# Redesigning an antibody against the phosphocarrier protein HPr

A glutamine on a helix, able both to donate and to accept hydrogen bonds, sits amid the loops of our starting antibody Fv. It belongs to the target, phosphocarrier protein HPr from Planctomycetota.

Target: MDKSATRRVVVSRPTGLHARPCVAVATMARRFRSKIKVRCHRQTVDASDVLQLLTLGAGQGTELVLLADGPDAEEALDALEQLFANDFVLPETFGKSAGGE

Starting design: VH: EVQLVQSGAEVKKPGESLKISCQAFGYNITSGTIEWIRQMPGQGLEWIGLIYPTTSVTNYNENFKGQATLSADKSSSTAYLQWSSLKASDTAMYFCARSAWAPYASYPLDYWGQGTMVTVSS VL: DVVMTQTPLSLPVTPGEPASISCTSGQSLLYSNGNTRLHWYLQKPGQSPKLLIYKVSNRASGVPDRFSGSGSGTDFTLKISRVEAEDVGVYFCSQVAHRQYTFGQGTKLEIK

Backbone model:
């Protein structure tokens, strides 16, 4: 079943949302089956596309809206929210389940 | 091996403040969150809040906003819980714990500190 | 706030006998991909809690296979097929929603 959900996040990185954060966002977004978009003011881009993300030019303190549509929308938004809160550092267990197995 | 080591027990008077440390070993604390939980004597567990040490972004249990303050020093791999204006009812064991993070994570608290007993009495 | 209710609160058991602890949530914990964020912890006497079972039924590292978890939606169960003396302590279920944790009241398992 497809779900639609949104989540507000803030760019906490002093240098803003440039190449390395955009790669991290796209990398995380591609792990999910849901279609994920990022809205900054009136501009909405594909979260899985690094070049589109770069066009947002979002600086420190900018609020973005994450929009997800698909079967794992809530899980995708949870992961992306945490990516933003963790300064775009991908988890050490990326590609593996949590819990140490 | 992952280990969280907390500062020692404290005896406080009402109105005093508290600062407990939680130092992480065996992993980089910027790879997840540090969570804080308290346990009043003979009672269950209450989640206080979390911090992302990388950015100092926090999320608090609404019941403890204005009382608890979480902070972290990522260069020393240490997180802190501060509590302002202690009351006798804040007597509890205070734990730090970590949550590992992955795309489909379920956020179990997989490692816990040993606990810091805080006694607030006149 | 999601209320987690455990039964029983006190569970005296004869060694070698099975034990069962129930955990009920005030609202469904079912997520769209079956990733139910329901976990169990054991706090042995004088110790901090330790992760026992995560995501309903997955044993944490080092947990003996006599421990098993099951359930879905609002009703969850922790079972110990054959209680040993080392299993004494307080068992807590927990849920995670919007990155916030709530815990059941705890079930104190003790040897008769």
């Amino acid at each position: 079943m497809d779900k639609s959900a949104t989540r507000r996040v803030v760019v906490s990185r002093p240098t803003g949302l440039h190449a390395r954060p955009c790669v991290a966002v796209a990398t995380m977004a591609r792990r999910f089956r849901s279609k994920i978009k990022v809205r900054c003011h009136r501009q909405t881009v594909d979260a899985s596309d690094v070049l589109q993300l770069l066009t947002l030019g979002a600086g420190q303190g900018t609020e973005l809206v994450l929009l997800a549509d698909g079967p794992d929308a809530e899980e995708a938004l949870d992961a992306l929210e945490q990516l933003f809160a963790n300064d775009f550092v991908l988890p050490e267990t990326f590609g593996k389940s949590a819990g140490g197995e | 091996e992952v280990q969280l080591v907390q500062s020692g027990a404290e005896v406080k008077k009402p109105g005093e403040s508290l600062k407990i440390s939680c130092q992480a070993f065996g992993y980089n604390i910027t790879s997840g969150t540090i969570e804080w939980i308290r346990q009043m004597p003979g009672q269950g567990l209450e989640w206080i809040g979390l911090i992302y040490p990388t950015t100092s972004v926090t999320n608090y249990n609404e019941n403890f906003k204005g009382q608890a303050t979480l902070s972290a020093d990522k260069s020393s791999s240490t997180a802190y819980l501060q509590w302002s204006s202690l009351k006798a009812s804040d007597t509890a064991m205070y734990f730090c714990a970590r949550s590992a993070w992955a795309p489909y994570a379920s956020y179990p608290l997989d490692y816990w500190g040993q606990g810091t007993m805080v006694t607030v009495s006149s | 706030d999601v209320v987690m209710t455990q039964t029983p609160l006190s569970l005296p058991v004869t060694p070698g006998e099975p034990a069962s602890i129930s955990c009920t949530s005030g609202q469904s914990l079912l997520y769209s991909n079956g990733n139910t964020r329901l976990h169990w912890y054991l706090q042995k006497p004088g110790q901090s809690p330790k992760l026992l079972i995560y995501k309903v039924s997955n044993r944490a590292s080092g947990v003996p296979d006599r421990f098993s978890g099951s359930g879905s939606g609002t009703d969850f169960t922790l079972k110990i097929s054959r209680v040993e003396a080392e299993d004494v302590g307080v068992y807590f279920c927990s849920q995670v929603a919007h990155r916030q944790y709530t815990f059941g009241q705890g079930t104190k398992l003790e040897i008769k």

All structures and outcomes here come from computation, and none has been confirmed by experiment. Antibody residues carry HC (heavy chain) or LC (light chain); unprefixed residues are the target's. Numbering is sequential along each chain.

## Design 1: HC p.Tyr52Gln/p.Thr55Gln

What do two glutamines do in CDR-H2?

Prediction: The design ranks far lower than the start. Originally, HC Tyr52 hydrogen-bonds to Gln82 and rests against Ala85 and Asn86, while HC Thr55 bonds to the Ala85 backbone. Flexible glutamines may fit this surface poorly, but the variant cannot be placed reliably.

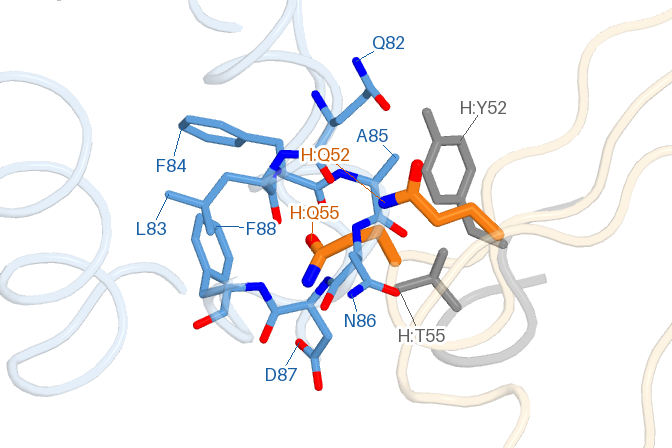
HC p.Tyr52Gln/p.Thr55Gln, overlaid on the earlier pose near Gln82, Ala85 and Asn86, with old side chains gray, new ones orange and target residues blue. The close-ups each come from a single predicted structure, whose polar contacts are dashed; the text counts only contacts that most of the models share.

## Design 2: LC p.Ser32Ala/p.Arg37Gly

How does CDR-L1 fare with alanine and glycine?

Prediction: It ranks about level with the start. The LC Ser32 hydrogen bond to Pro71 and the LC Arg37 salt bridge to Asp78 disappear. The antibody repositions, and new bonds, including LC His98 to Asp78, may compensate.

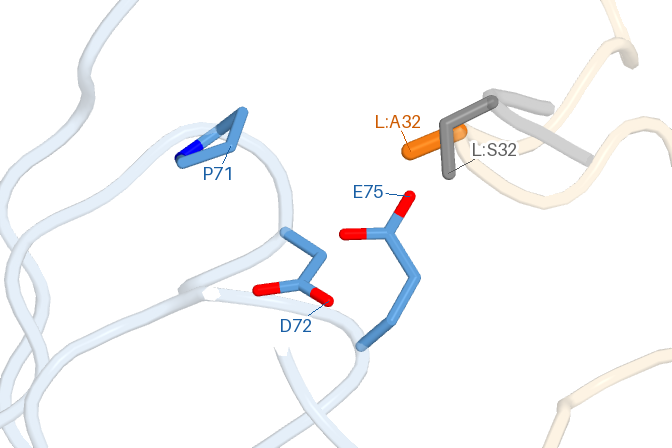
LC p.Ser32Ala near Pro71, Asp72 and Glu75, with the old binder overlaid on the new pose.

## Design 3: HC p.Tyr52Arg/p.Thr55Ser and LC p.Tyr54Phe/p.Arg99Lys

What if a CDR-H2 arginine accompanies conservative replacements in that loop, the LC framework and CDR-L3?

Prediction: This combination ranks far lower. HC Tyr52 and LC Arg99 are both hydrogen-bond partners of Gln82, so replacing them may disrupt that site. With no dependable pose, the cause stays uncertain.

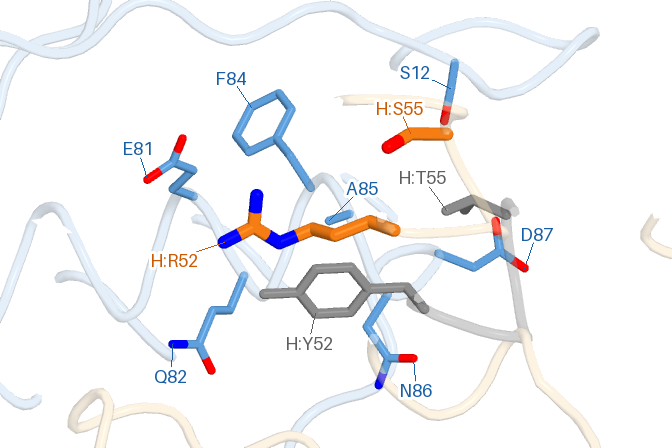
HC p.Tyr52Arg/p.Thr55Ser near Gln82, Ala85 and Asn86.

## Design 4: HC p.Tyr52Trp/p.Pro103Ala

How about tryptophan in CDR-H2 and alanine in CDR-H3?

Prediction: The pair ranks lower. HC Trp52 keeps tyrosine's packing partners but lacks its bond to Gln82. HC Ala103 gives up proline's contacts with Arg31, Phe32 and Phe94, and neighboring HC Tyr104 loses Asp72. Either replacement could be responsible.

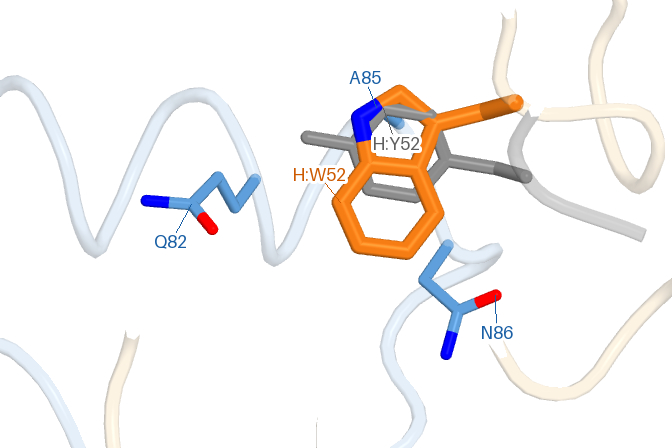
HC p.Tyr52Trp beside Gln82, Ala85 and Asn86.

## Design 5: HC p.Ser99Lys/p.Tyr104Arg

What comes of two positive charges in CDR-H3?

Prediction: The design ranks higher, and both replacements carry forward. HC Lys99 hydrogen-bonds to Gln82, where the short serine has no lasting contact. HC Arg104 trades tyrosine's contacts with Phe32, Asp72 and Glu75 for a bond to the Arg31 backbone and contact with Glu101. Reach and charge plausibly suit this acidic surface, though neither replacement is tested alone.

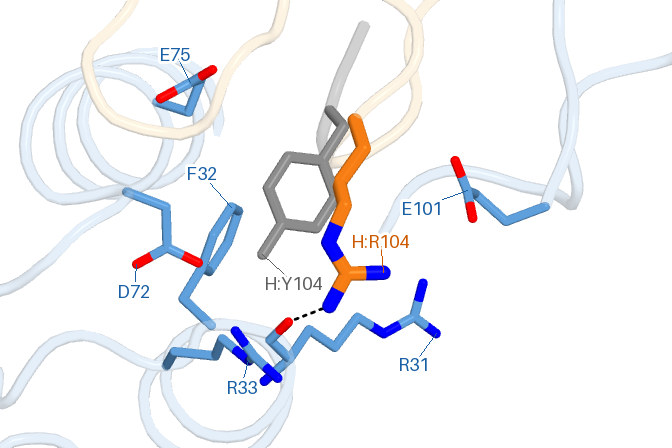
HC p.Tyr104Arg among Arg31, Phe32, Asp72, Glu75 and Glu101.

## Design 6: HC p.Thr30Tyr/p.Ala100Glu/p.Pro108Leu and LC p.Lys55Glu

What happens when CDR-H1, CDR-H3 and CDR-L2 change together?

Prediction: It ranks lower than the best design so far. HC Tyr30 keeps the backbone bond to Asn86 and reaches Phe94, but HC positions 100 and 108 lose that ring. Neither new glutamate finds a steady partner, and their charge may be unwelcome near an acidic target.

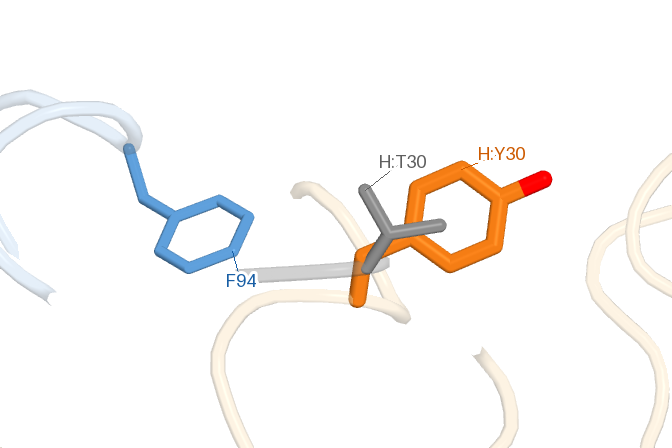
HC p.Thr30Tyr beside Phe94.

## Design 7: HC p.Trp101Leu and LC p.His98Asp

How do leucine in CDR-H3 and aspartate in CDR-L3 compare?

Prediction: The rank is essentially unchanged, so design 5 stays. In a shifted pose, HC Leu101 retains Gln82 and exchanges Met28 and Pro91 for Asn86. LC Asp98 loses histidine's bond to Arg7. Neither original ring appears essential.

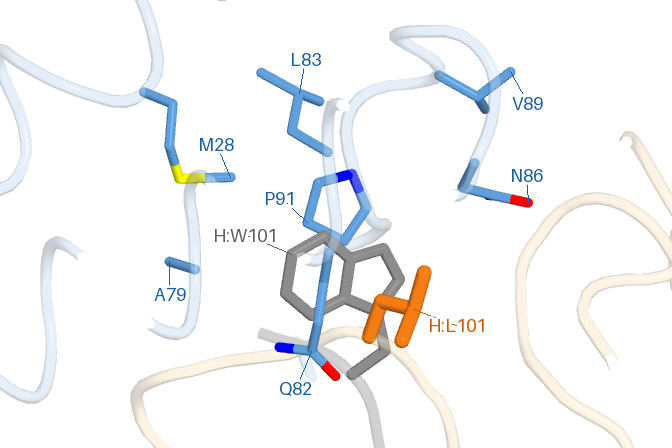
HC p.Trp101Leu among Met28, Gln82, Asn86 and Pro91.

## Design 8: LC p.Asn33Ser

What does a shorter polar side chain do in CDR-L1?

Prediction: Serine ranks higher and joins the best design so far. It preserves asparagine's backbone-to-backbone bond with Pro71 and its contact with Asp72, and adds a hydrogen bond to Glu75. A hydroxyl pairs well with a carboxylate, which likely explains the gain.

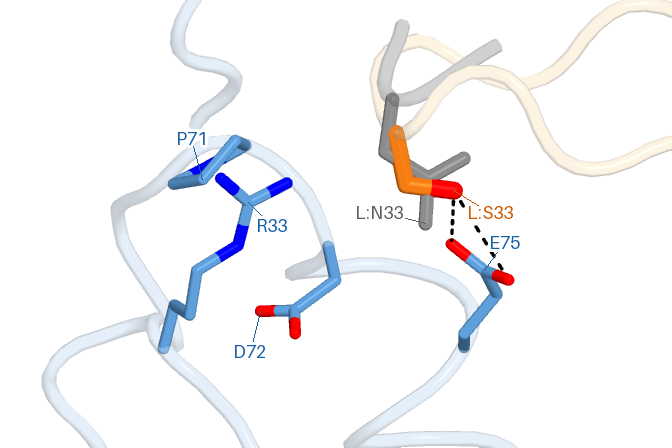
LC p.Asn33Ser near Pro71, Asp72 and Glu75.

## Design 9: LC p.Ala97Arg

Does an arginine in CDR-L3 move the ranking?

Prediction: It ranks about the same and is not kept. Neither alanine nor arginine steadily touches the target. Elsewhere, HC Trp101 swaps Gln82 for Ala79, and HC Lys99 loses its Gln82 bond, suggesting that this bond is dispensable.

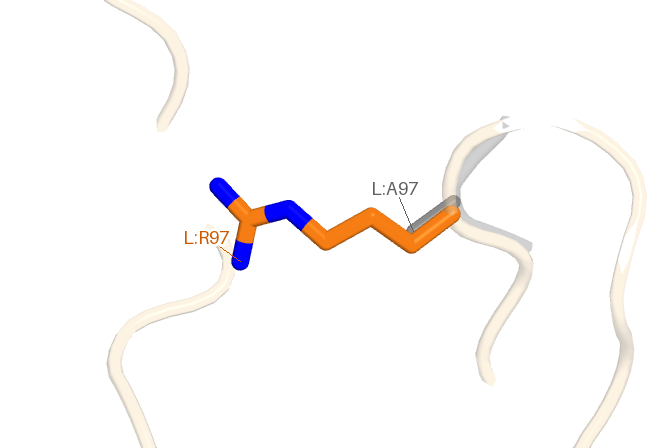
LC p.Ala97Arg, with no target residue close enough to draw.

## Design 10: HC p.Thr54Val and LC p.His98Asp

What if CDR-H2 takes valine and CDR-L3 takes aspartate?

Prediction: The ranking holds steady, leaving design 8 in place. Lacking threonine's hydroxyl, HC Val54 drops the Asn86 bond and leans on Asp87. LC Asp98 forfeits bonds to Arg7 and Glu81. These bonds seem to contribute little.

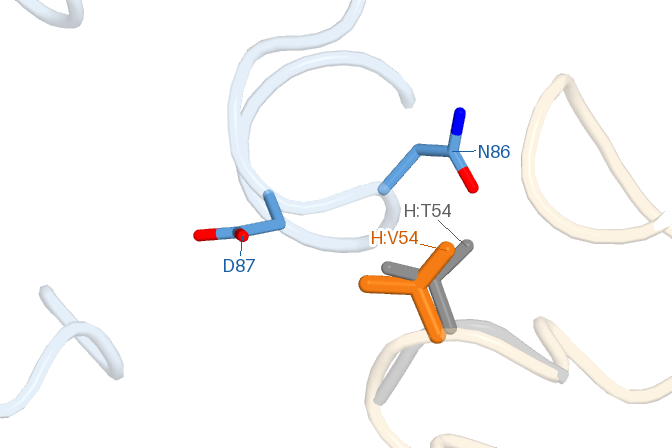
HC p.Thr54Val beside Asn86 and Asp87.

## Design 11: HC p.Tyr107Asn

How does a small amide compare with an aromatic ring in CDR-H3?

Prediction: Asparagine ranks far lower. HC Tyr107 both lies against Gln82 and hydrogen-bonds to it, whereas asparagine, apparently too short, only grazes it. HC Lys99 also loses its Gln82 bond, and LC Arg99 ends up near the like-charged Arg7.

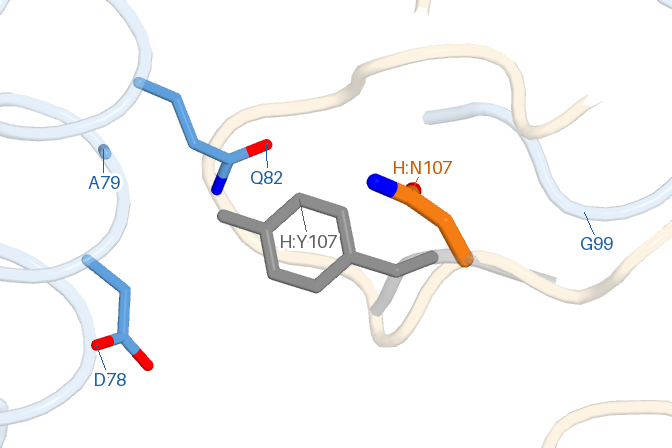
HC p.Tyr107Asn near Asp78, Ala79 and Gln82.

## Design 12: HC p.Ser31Tyr/p.Val57Lys and LC p.Thr36Ser/p.Ala97Arg

What follows from larger residues in CDR-H1 and CDR-H2, plus replacements in CDR-L1 and CDR-L3?

Prediction: The set ranks higher, and all four carry forward. HC Tyr31 lies against the nonpolar Val89 and Pro91, while HC Lys57 bonds to Ser12 and contacts Ala85. Their smaller predecessors scarcely reach the target. Neither LC position makes steady contact, so the HC pair is the likelier source, although no design isolates it.

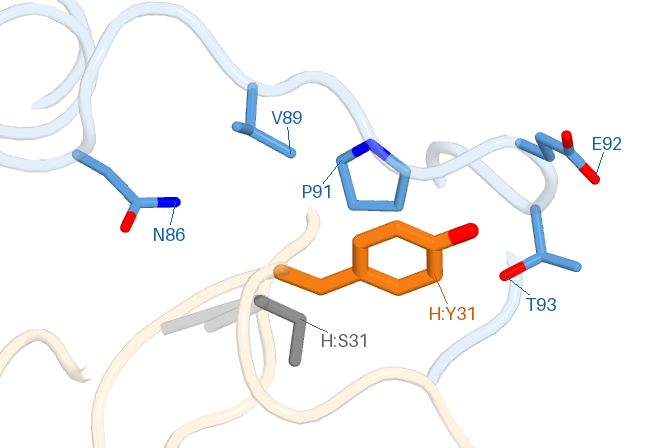
HC p.Ser31Tyr near Asn86, Val89 and Pro91.

## Design 13: HC p.Thr55Val/p.Pro103Trp and LC p.Lys55Ser/p.His98Asn

How does another CDR-H3 tryptophan fare alongside replacements in CDR-H2, CDR-L2 and CDR-L3?

Prediction: Against design 12, it ranks lower. HC Trp103 reaches Thr27, Arg31, Leu90 and Pro91 but abandons proline's contacts with Phe32 and Ala79. HC Val55 lacks the bond to the Ala85 backbone, and HC Tyr107 loses its Gln82 bond. Any of these losses might count; both LC positions are marginal to the interface.

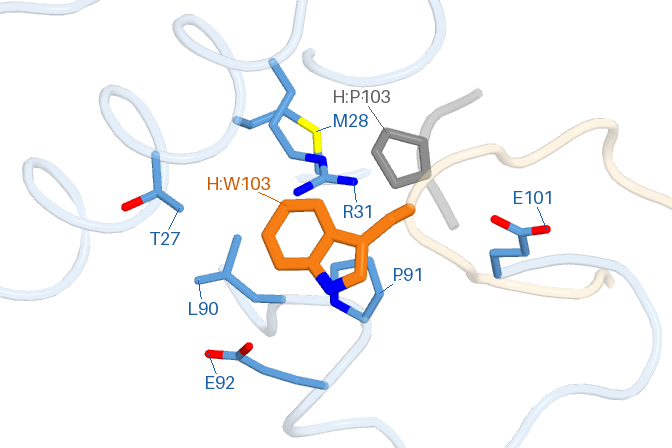
HC p.Pro103Trp among Thr27, Met28, Arg31, Leu90 and Pro91.

## Design 14: HC p.Thr30Trp/p.Thr54Phe/p.Tyr107Arg and LC p.Asn35His

What about rings in CDR-H1, CDR-H2 and CDR-L1, with arginine in CDR-H3?

Prediction: The result ranks far lower. The antibody shifts, and HC Arg107 forms a salt bridge with Asp78 instead of engaging Gln82. HC Phe54 packs broadly, but HC positions 30 and 54 lose their Asn86 bonds, and LC His35 merely brushes Glu75, asparagine's bonding partner. Losing HC Tyr107 probably contributes.

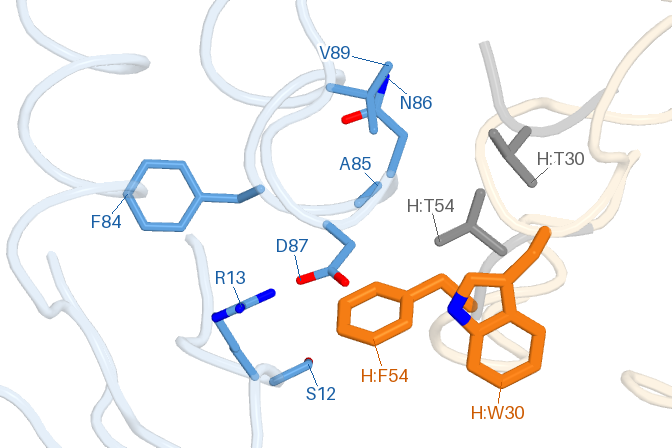
HC p.Thr30Trp/p.Thr54Phe near Ser12, Arg13, Asn86 and Asp87.

## Design 15: HC p.Tyr107Gly

What does glycine do at this CDR-H3 position?

Prediction: Glycine ranks lower. Tyrosine's packing and hydrogen bond with Gln82 vanish. A new HC Arg104 salt bridge to Asp72 and an LC Tyr31 bond to Asp78 may cushion the loss.

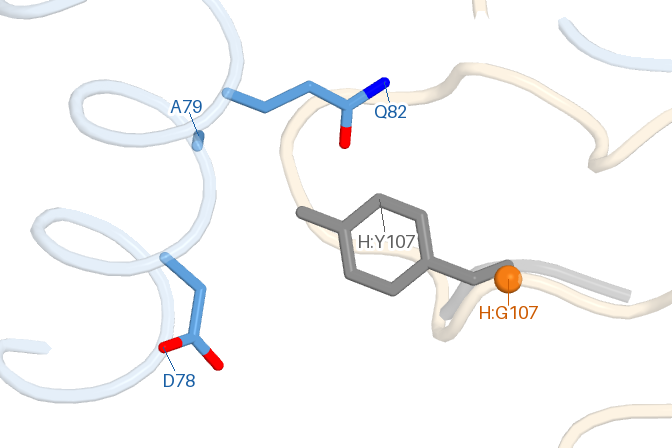
HC p.Tyr107Gly near Asp78, Ala79 and Gln82.

## Design 16: LC p.Tyr31His

How does a smaller ring behave in CDR-L1?

Prediction: With histidine, the design ranks far lower. LC Tyr31 lies across Glu74 and Glu75, while histidine offers only a hydrogen bond to Glu74. Broad packing appears to matter more here than that bond.

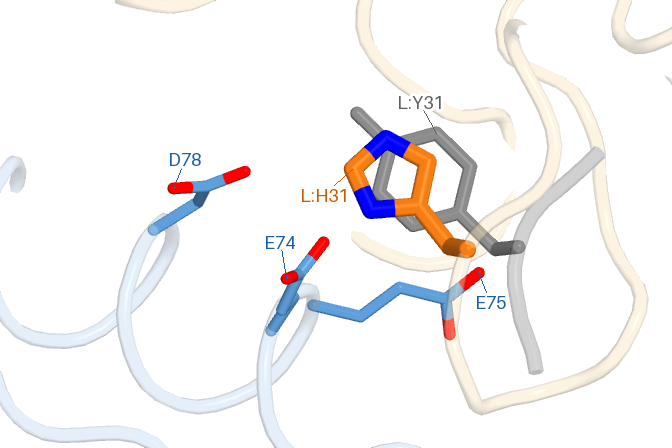
LC p.Tyr31His near Glu74, Glu75 and Asp78.

## The overall best design

Design 12 ranks far higher than the start, with a confidently predicted interface. It carries HC p.Ser31Tyr/p.Val57Lys/p.Ser99Lys/p.Tyr104Arg and LC p.Asn33Ser/p.Thr36Ser/p.Ala97Arg.

Final design: VH: EVQLVQSGAEVKKPGESLKISCQAFGYNITYGTIEWIRQMPGQGLEWIGLIYPTTSKTNYNENFKGQATLSADKSSSTAYLQWSSLKASDTAMYFCARKAWAPRASYPLDYWGQGTMVTVSS VL: DVVMTQTPLSLPVTPGEPASISCTSGQSLLYSSGNSRLHWYLQKPGQSPKLLIYKVSNRASGVPDRFSGSGSGTDFTLKISRVEAEDVGVYFCSQVRHRQYTFGQGTKLEIK

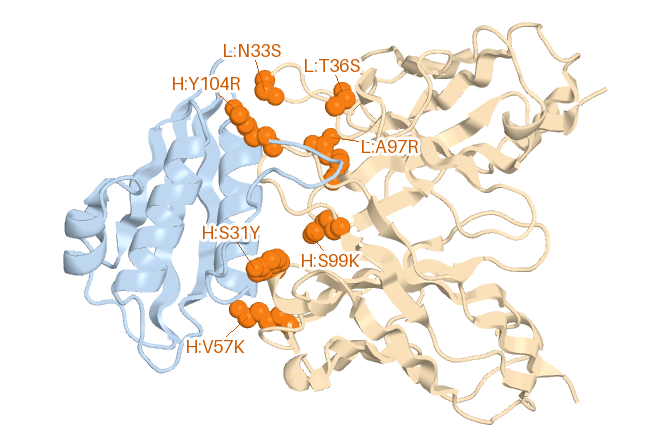
The final complex, with the target pale blue, the binder pale orange and side chains that differ from the start as orange spheres.

## What this target wants from a binder

The predictions most clearly favor two tyrosines: HC Tyr107 against Gln82, and LC Tyr31 across Glu74 and Glu75. They also prefer a small hydroxyl at LC position 33, bonded to Glu75.

Evidence from combined replacements is less direct. It favors keeping HC Tyr52 and HC Thr55 beside Ala85 and Asn86, and compact HC Pro103 against Phe32. It also supports a ring at HC position 31 and long, positive side chains at HC positions 57, 99 and 104.

HC position 101 and LC positions 97 and 98 look more tolerant. The predictions argue against shrinking either key tyrosine, even in exchange for a new hydrogen bond, and more tentatively against adding negative charge to CDR-H3 or CDR-L2.